# A nanobody interface on an Enterobacterales acyl-CoA dehydrogenase

## Starting design

The starting design is a 118-residue nanobody modelled against an Enterobacterales acyl-CoA dehydrogenase, whose sequence here may represent a single domain.

Target: MKKIVLTLLLASSFTMAHAGEYVKRNGALSLLTGNGTAEFSINASHGNASGVCNMEGIAESVGAGTGQRNRWAFSDSSSACVAVISELKDGSVNVMTRSCENYCGVSAAGSMDGRYKKK

Starting nanobody: QVQLVETGGGLVQPGGSLKLSCAASGSISNYLAMGWYRQAPGKQRELVATMKYRGKTYSEDSVKGRFTISRDNAKNTVYLQMNSLKPEDTAVYYCNAGSIVRPLEDYWGQGTQVTVSS

This is the structural model for those sequences.
Amino acid sequence: MKKIVLTLLLASSFTMAHAGEYVKRNGALSLLTGNGTAEFSINASHGNASGVCNMEGIAESVGAGTGQRNRWAFSDSSSACVAVISELKDGSVNVMTRSCENYCGVSAAGSMDGRYKKK
Amino acid sequence: QVQLVETGGGLVQPGGSLKLSCAASGSISNYLAMGWYRQAPGKQRELVATMKYRGKTYSEDSVKGRFTISRDNAKNTVYLQMNSLKPEDTAVYYCNAGSIVRPLEDYWGQGTQVTVSS
């Protein structure tokens, strides 16, 4: 009689918190990810003392797209602001904002957007 | 390519109501935000209300409590219910959508005229 041995592999899933510091020209991003969220802080400017943007919050996972490891979206309930934070396959992070000027000095609008590389 | 078609504009008396519709080609669950802007003669286009990802909403203070944004995913349509209309609500109303895939690519409808007049 043949005995069929079914080996049950139990995969333990850890929810890994991942912290990172990222930079671009005139910008810095802190990111703490885990449990389907990304806690973030962004400071950016256009340079030349033109003012700064400061934005922080908790973004929710919205599923990775083509060329991405992760993607999170942030919504500010008191404004129309939406931000998308995308971790790319090379480990860099792209930030795109829409209607987030309330986090910025007048001359700094748009300065949070772009590709941030790991420190 | 995304097409947005607005309907429901028209002439209404102060205190009246209108319901605008914005029908999108393709699934609206793929949009990071869909909403309504308006532009009155001689003024800059301004946000009115937006439906964000996961059904989160925002409305400007000037319309809060009077205008309600909603959606029907099966019809790929976003609505703006406008109540207690005032003459200052007179404008061309534009539908706008931003993709979750390409957030910098905004899509705009051709607009629908709303006129609030005695």

Residues are numbered sequentially along each chain, not by an antibody scheme. All structures and outcomes are computed predictions, and nothing has been measured.

The binder's CDR2 lies along the target's strand and loop from Ala73 to Val82 and forms salt bridges with target Glu60. In CDR1, Leu32 rests on target Val82 and Val84, while CDR3 reaches target Val62, Met96 and Arg98. Each variant carries binder mutations and is compared with the template, the best design up to that point.

## CDR2 and CDR3 around target Glu60, Val62 and Arg98

Tyr53 to Phe with Lys56 to Tyr: predicted binding improves greatly over the starting design. Phe53 gives up hydrogen bonds to the target backbone but still covers target Ala73, Phe74, Ser75 and Val82. Tyr56 replaces a salt bridge to target Glu60 with a hydrogen bond and ring packing, and the binder's Pro103 backbone gains a hydrogen bond to target Arg98. The two effects cannot be separated, and both mutations enter the template.

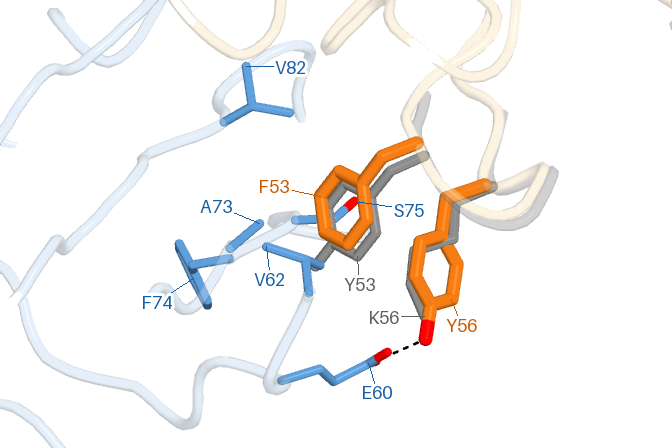
Tyr53 to Phe and Lys56 to Tyr beside target Glu60, Ala73, Ser75 and Val82, with old side chains gray, new ones orange and target residues blue. Dashes in these pictures mark polar contacts in a single prediction; the text goes by what most predictions agree on, which may be fewer bonds.

Ile100 to Leu is expected to leave affinity about the same. Both isomers touch target Val62, so the branching pattern seems to matter little here. The template keeps Ile100.

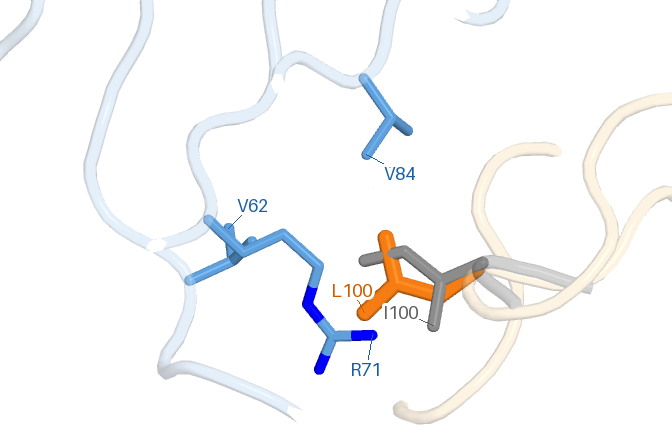
Ile100 to Leu near target Val62, Arg71 and Val84.

Gly98 to Glu rates as a large loss in predicted binding. The glycine only grazes target Arg98, and the variant cannot be placed on the target with confidence. Despite the complementary charge, there may be too little room for a side chain.

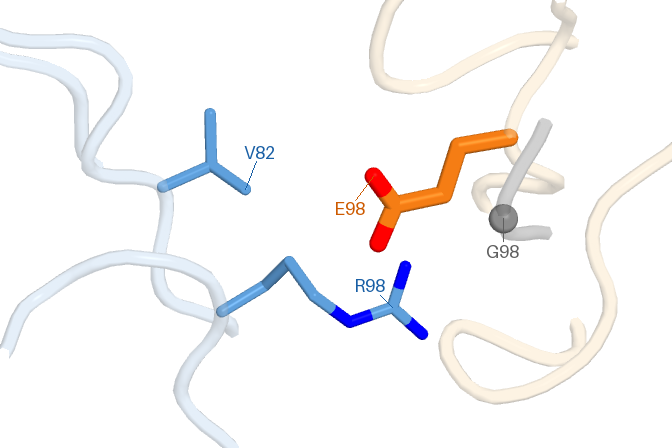
Binder Gly98 to Glu near target Val82 and Arg98.

For Tyr56 to Glu with Ile100 to Lys, predicted binding is sharply down. No reliable complex emerges. Glu56 would face the like charge of target Glu60, and Lys100 would bring a charge to the nonpolar target Val62. Either could be responsible.

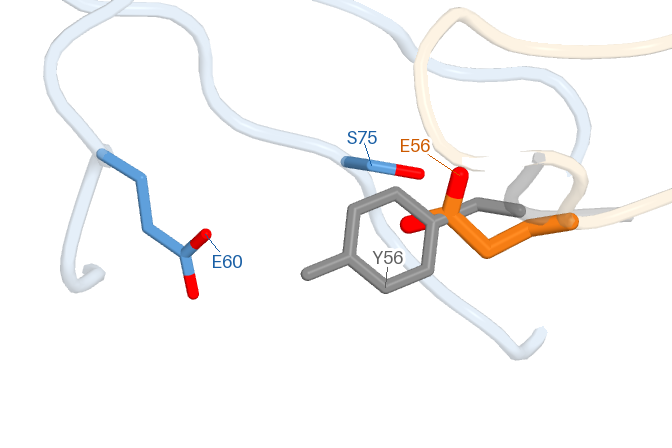
Tyr56 to Glu beside target Glu60 and Ser75.

## CDR1 at target Val82 and Val84

Modelled binding after Leu32 to Trp is weaker. The indole keeps target Val84 and reaches Val62, Arg71 and Ala73, but leaves Val82. Binder Ile100 loses target Val62, and the Pro103 hydrogen bond disappears, suggesting that the bulky ring displaces CDR3.

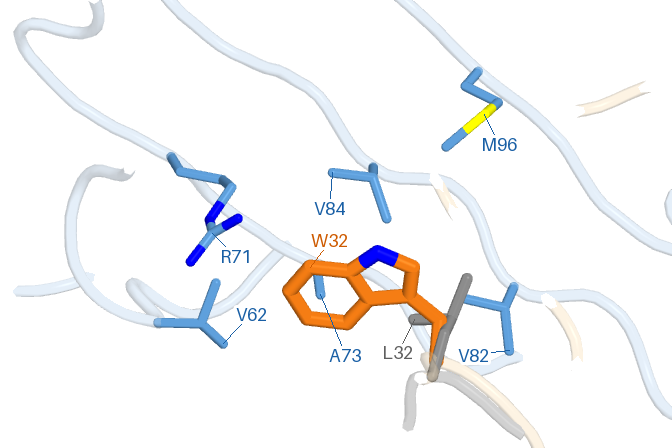
Leu32 to Trp among target Val62, Arg71, Ala73, Val82 and Val84.

## CDR2 along target Glu60 and the Ser75 to Ala80 segment

Arg54 to Pro with Tyr56 to Phe: predicted binding deteriorates greatly versus the template. Proline forfeits the salt bridge to target Glu60 and the hydrogen bond to the Ser61 backbone. Phe56, lacking a hydroxyl, leaves Glu60 and lies against target Ser75 and Ser77. Binder Phe53 also loses much of its packing. Releasing Glu60 is a plausible cause, though neither mutation is isolated.

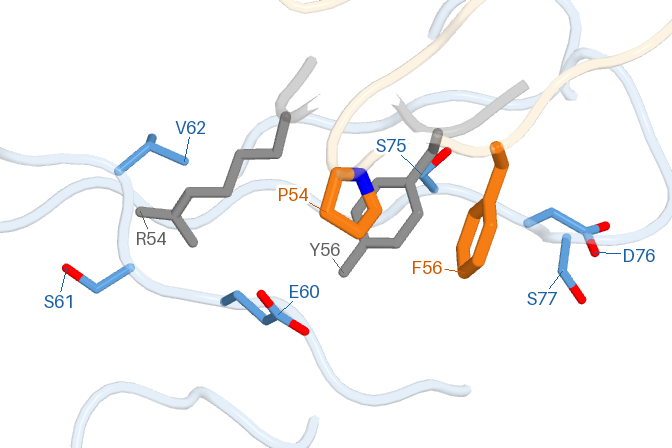
Arg54 to Pro and Tyr56 to Phe near target Glu60, Ser61, Ser75 and Ser77.

Tyr56 to Thr is expected to lower affinity substantially. Threonine has a hydroxyl but appears too short to reach target Glu60, and it only brushes Ser75. Binder Lys52 also loses its hydrogen bond to Ser75, and Phe53 comes off target Val82. This single mutation shows that the predicted interface depends on position 56, probably through tyrosine's reach and ring surface.

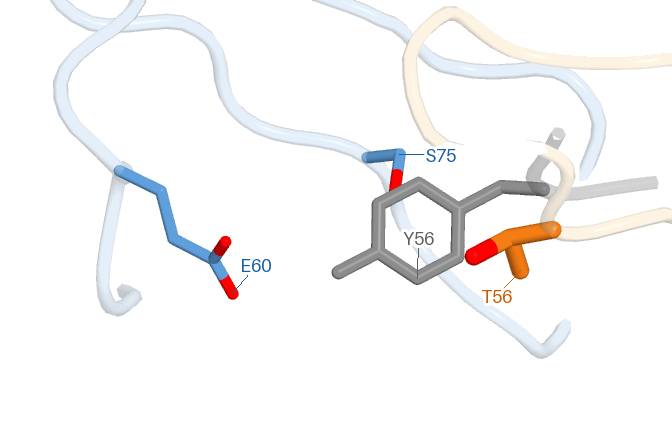
Tyr56 to Thr beside target Glu60 and Ser75.

Lys52 to Trp counts as a major setback for predicted binding. The lysine hydrogen-bonds to target Ser75 and the backbone of Asp76 and Ser79, while resting on Ala80 and Val82. With tryptophan the binding mode is uncertain. A broad, rigid ring probably cannot replace a slender chain whose amine serves several acceptors.

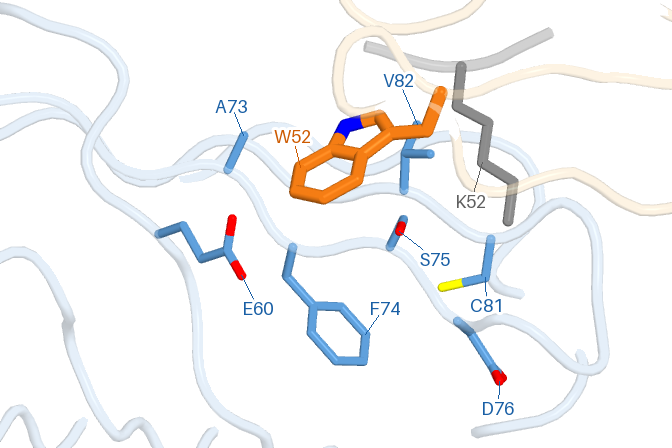
Lys52 to Trp near target Ser75, Asp76, Cys81 and Val82.

For Tyr58 to Met, predicted binding is far lower. The tyrosine lies across target Ser78, Ser79 and Ala80, whereas the variant has no dependable docked structure. This loop of small residues may need a flat ring more than a flexible nonpolar chain.

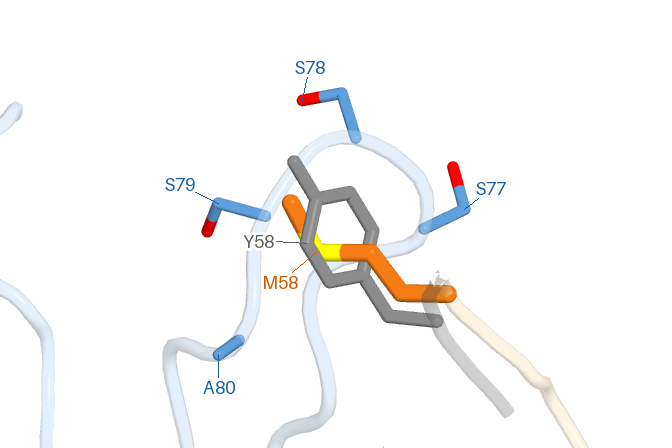
Tyr58 to Met beside the target loop from Ser77 to Ala80.

## CDR3 and CDR1 around target Val84, Met96 and Asp113

Predicted binding after Leu104 to Asn is stronger. Both residues make only glancing contact with target Thr97 and Asp113, and asparagine also skims Met96, so the contacts do not explain the gain. A polar amide may simply suit this polar edge better. Asn104 joins the template.

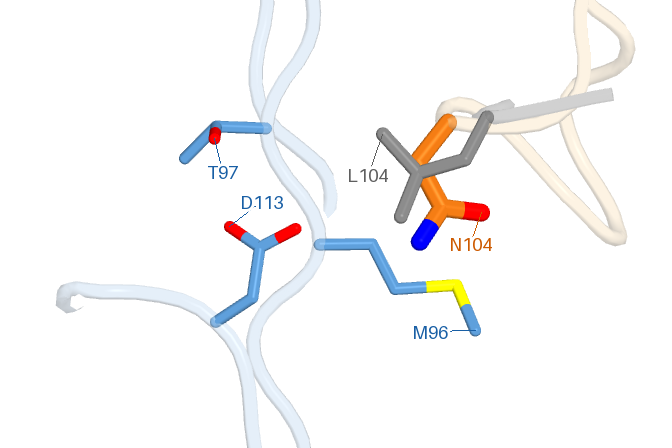
Leu104 to Asn near target Met96, Thr97 and Asp113.

Leu32 to Ile: predicted binding improves over the template. Isoleucine keeps the contacts with target Val82 and Val84. Elsewhere, binder Phe53 now reaches target Val62, and binder Asn104 hydrogen-bonds to target Asp113. The β-branched side chain may help the neighbouring loops settle, and Ile32 is carried forward.

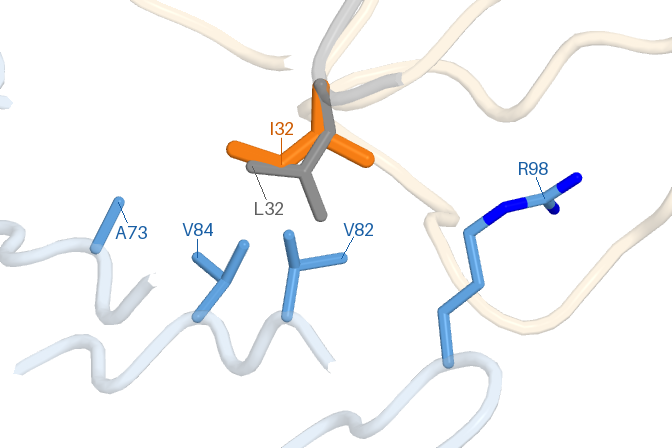
Leu32 to Ile near target Ala73, Val82, Val84 and Arg98.

Pro103 to Asp is expected to reduce affinity. In the template, proline sits on target Val84 and Met96, and its backbone hydrogen-bonds to Arg98. Aspartate keeps Met96 and adds a hydrogen bond to target Asn94, but loses the other interactions. The link between binder Asn104 and target Asp113 also breaks. The new polar contact apparently cannot repay the lost fit.

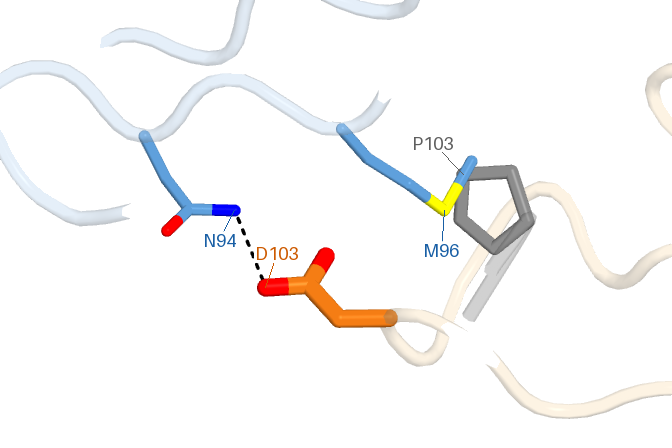
Pro103 to Asp near target Asn94 and Met96, with the old binder superimposed on the new pose.

Asn104 to Arg rates as neutral for predicted binding. Arginine turns the hydrogen bond with target Asp113 into a salt bridge and leans on target Thr97 and Arg98. The cost of ordering a long, charged side chain may offset these additions. The template retains Asn104.

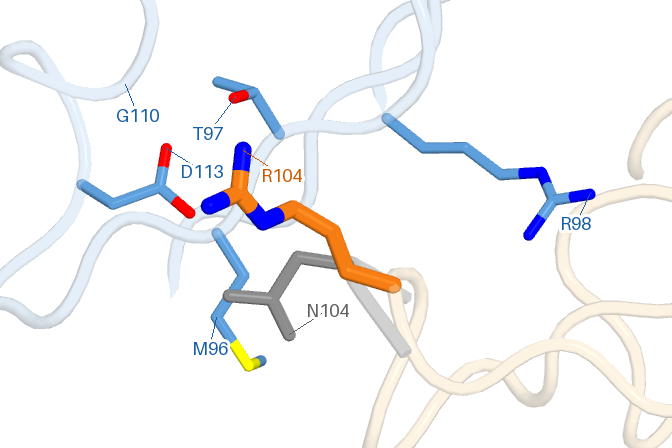
Asn104 to Arg near target Thr97, Arg98 and Asp113.

## Contacts with target Glu60 and Arg98

For Tyr56 to Phe with Gly98 to Asp, predicted binding is steeply down. Binder Asp98 forms a salt bridge with target Arg98, but Phe56 loses target Glu60 and hardly meets Ser75. Binder Phe53 also slips off target Val62 and Val82. Both variants containing Phe56 fare poorly, as do both with an acid at binder position 98, so the cause remains ambiguous.

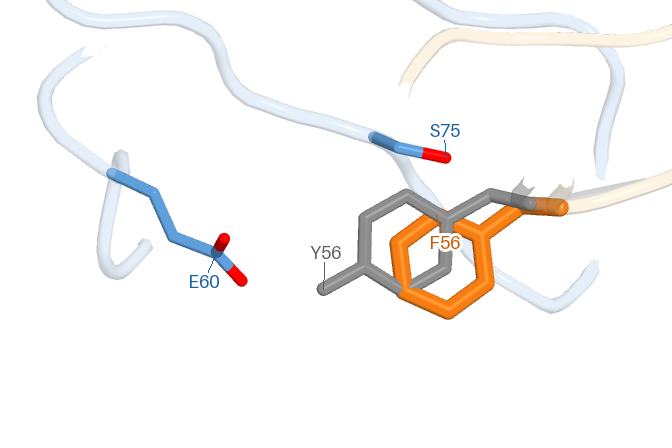
Tyr56 to Phe beside target Glu60 and Ser75.

Modelled binding after Lys52 to Ala with Arg54 to Lys is much weaker. Alanine abandons the hydrogen bonds to target Ser75 and the adjoining loop. Lys54 preserves the salt bridge to target Glu60 but not the bond to the Ser61 backbone, and binder Tyr56 detaches from Glu60. Removing Lys52 seems the larger disturbance, although the pair does not establish this.

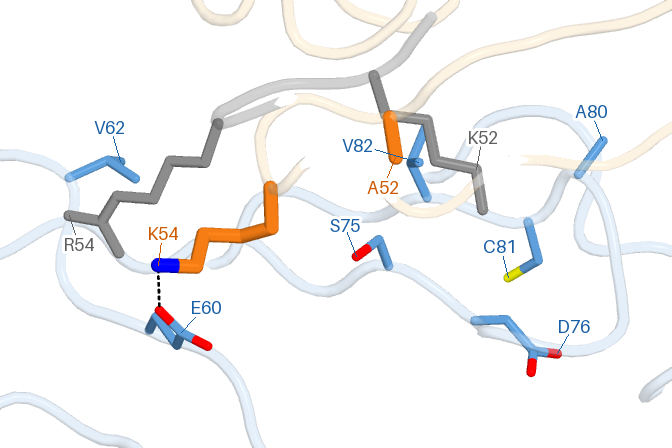
Lys52 to Ala and Arg54 to Lys near target Glu60, Ser75, Asp76 and Val82.

Pro103 to Ala: predicted binding deteriorates versus the template. Alanine retains target Met96 but loses Val84 and the backbone hydrogen bond to Arg98. Binder Ile100 and Asn104 also release target Val62 and Asp113, respectively. Since a neutral and a charged replacement both do worse, proline's ring probably supplies packing and holds CDR3 in shape.

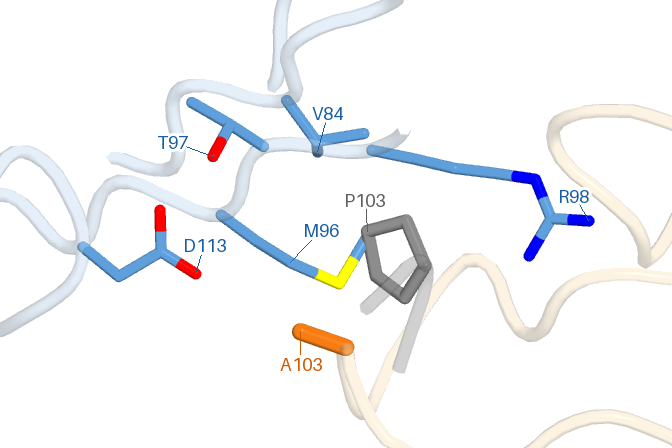
Pro103 to Ala near target Val84, Met96 and Arg98.

## What the target favors

The best design combines Leu32 to Ile, Tyr53 to Phe, Lys56 to Tyr and Leu104 to Asn. Its interface is modelled with confidence, and its predicted binding is far better than that of the starting design.

Final nanobody: QVQLVETGGGLVQPGGSLKLSCAASGSISNYIAMGWYRQAPGKQRELVATMKFRGYTYSEDSVKGRFTISRDNAKNTVYLQMNSLKPEDTAVYYCNAGSIVRPNEDYWGQGTQVTVSS

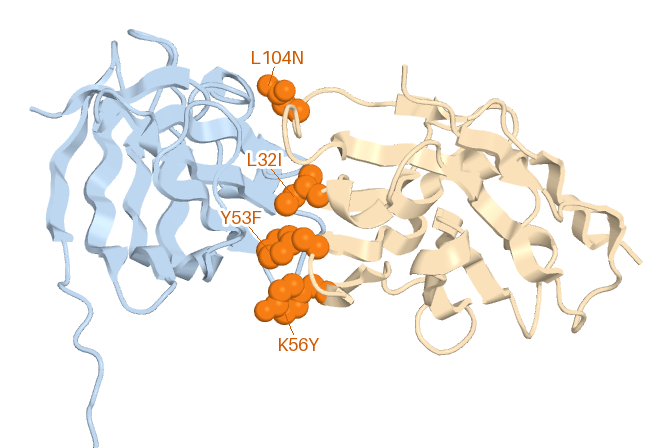
The final complex, with the target pale blue, the binder pale orange and the side chains that differ from the start as orange spheres.

The predictions favor an interface anchored by the binder's CDR2. Lys52 supplies an amine to target Ser75 and the loop backbone, Tyr56 offers a ring and hydroxyl to target Glu60, and Tyr58 covers target Ser78 to Ala80. Phe53 packing from target Val62 to Val82 and Arg54 pairing with Glu60 complete this patch, though neither was varied alone.

Around the target's valines and Met96, the predictions favor compact nonpolar side chains: Ile at binder position 32, Ile or Leu at 100, and Pro at 103. Position 104 suits a hydrogen-bond donor, Asn or Arg, facing target Asp113. Binder Asn96 and Asp106, which were never mutated, engage target Arg98.

The predictions argue against Trp at binder positions 32 and 52, shortening Tyr56, removing the ring at 58 and replacing Pro103. They also favor keeping glycine at binder position 98 over an acid, even though target Arg98 lies close by.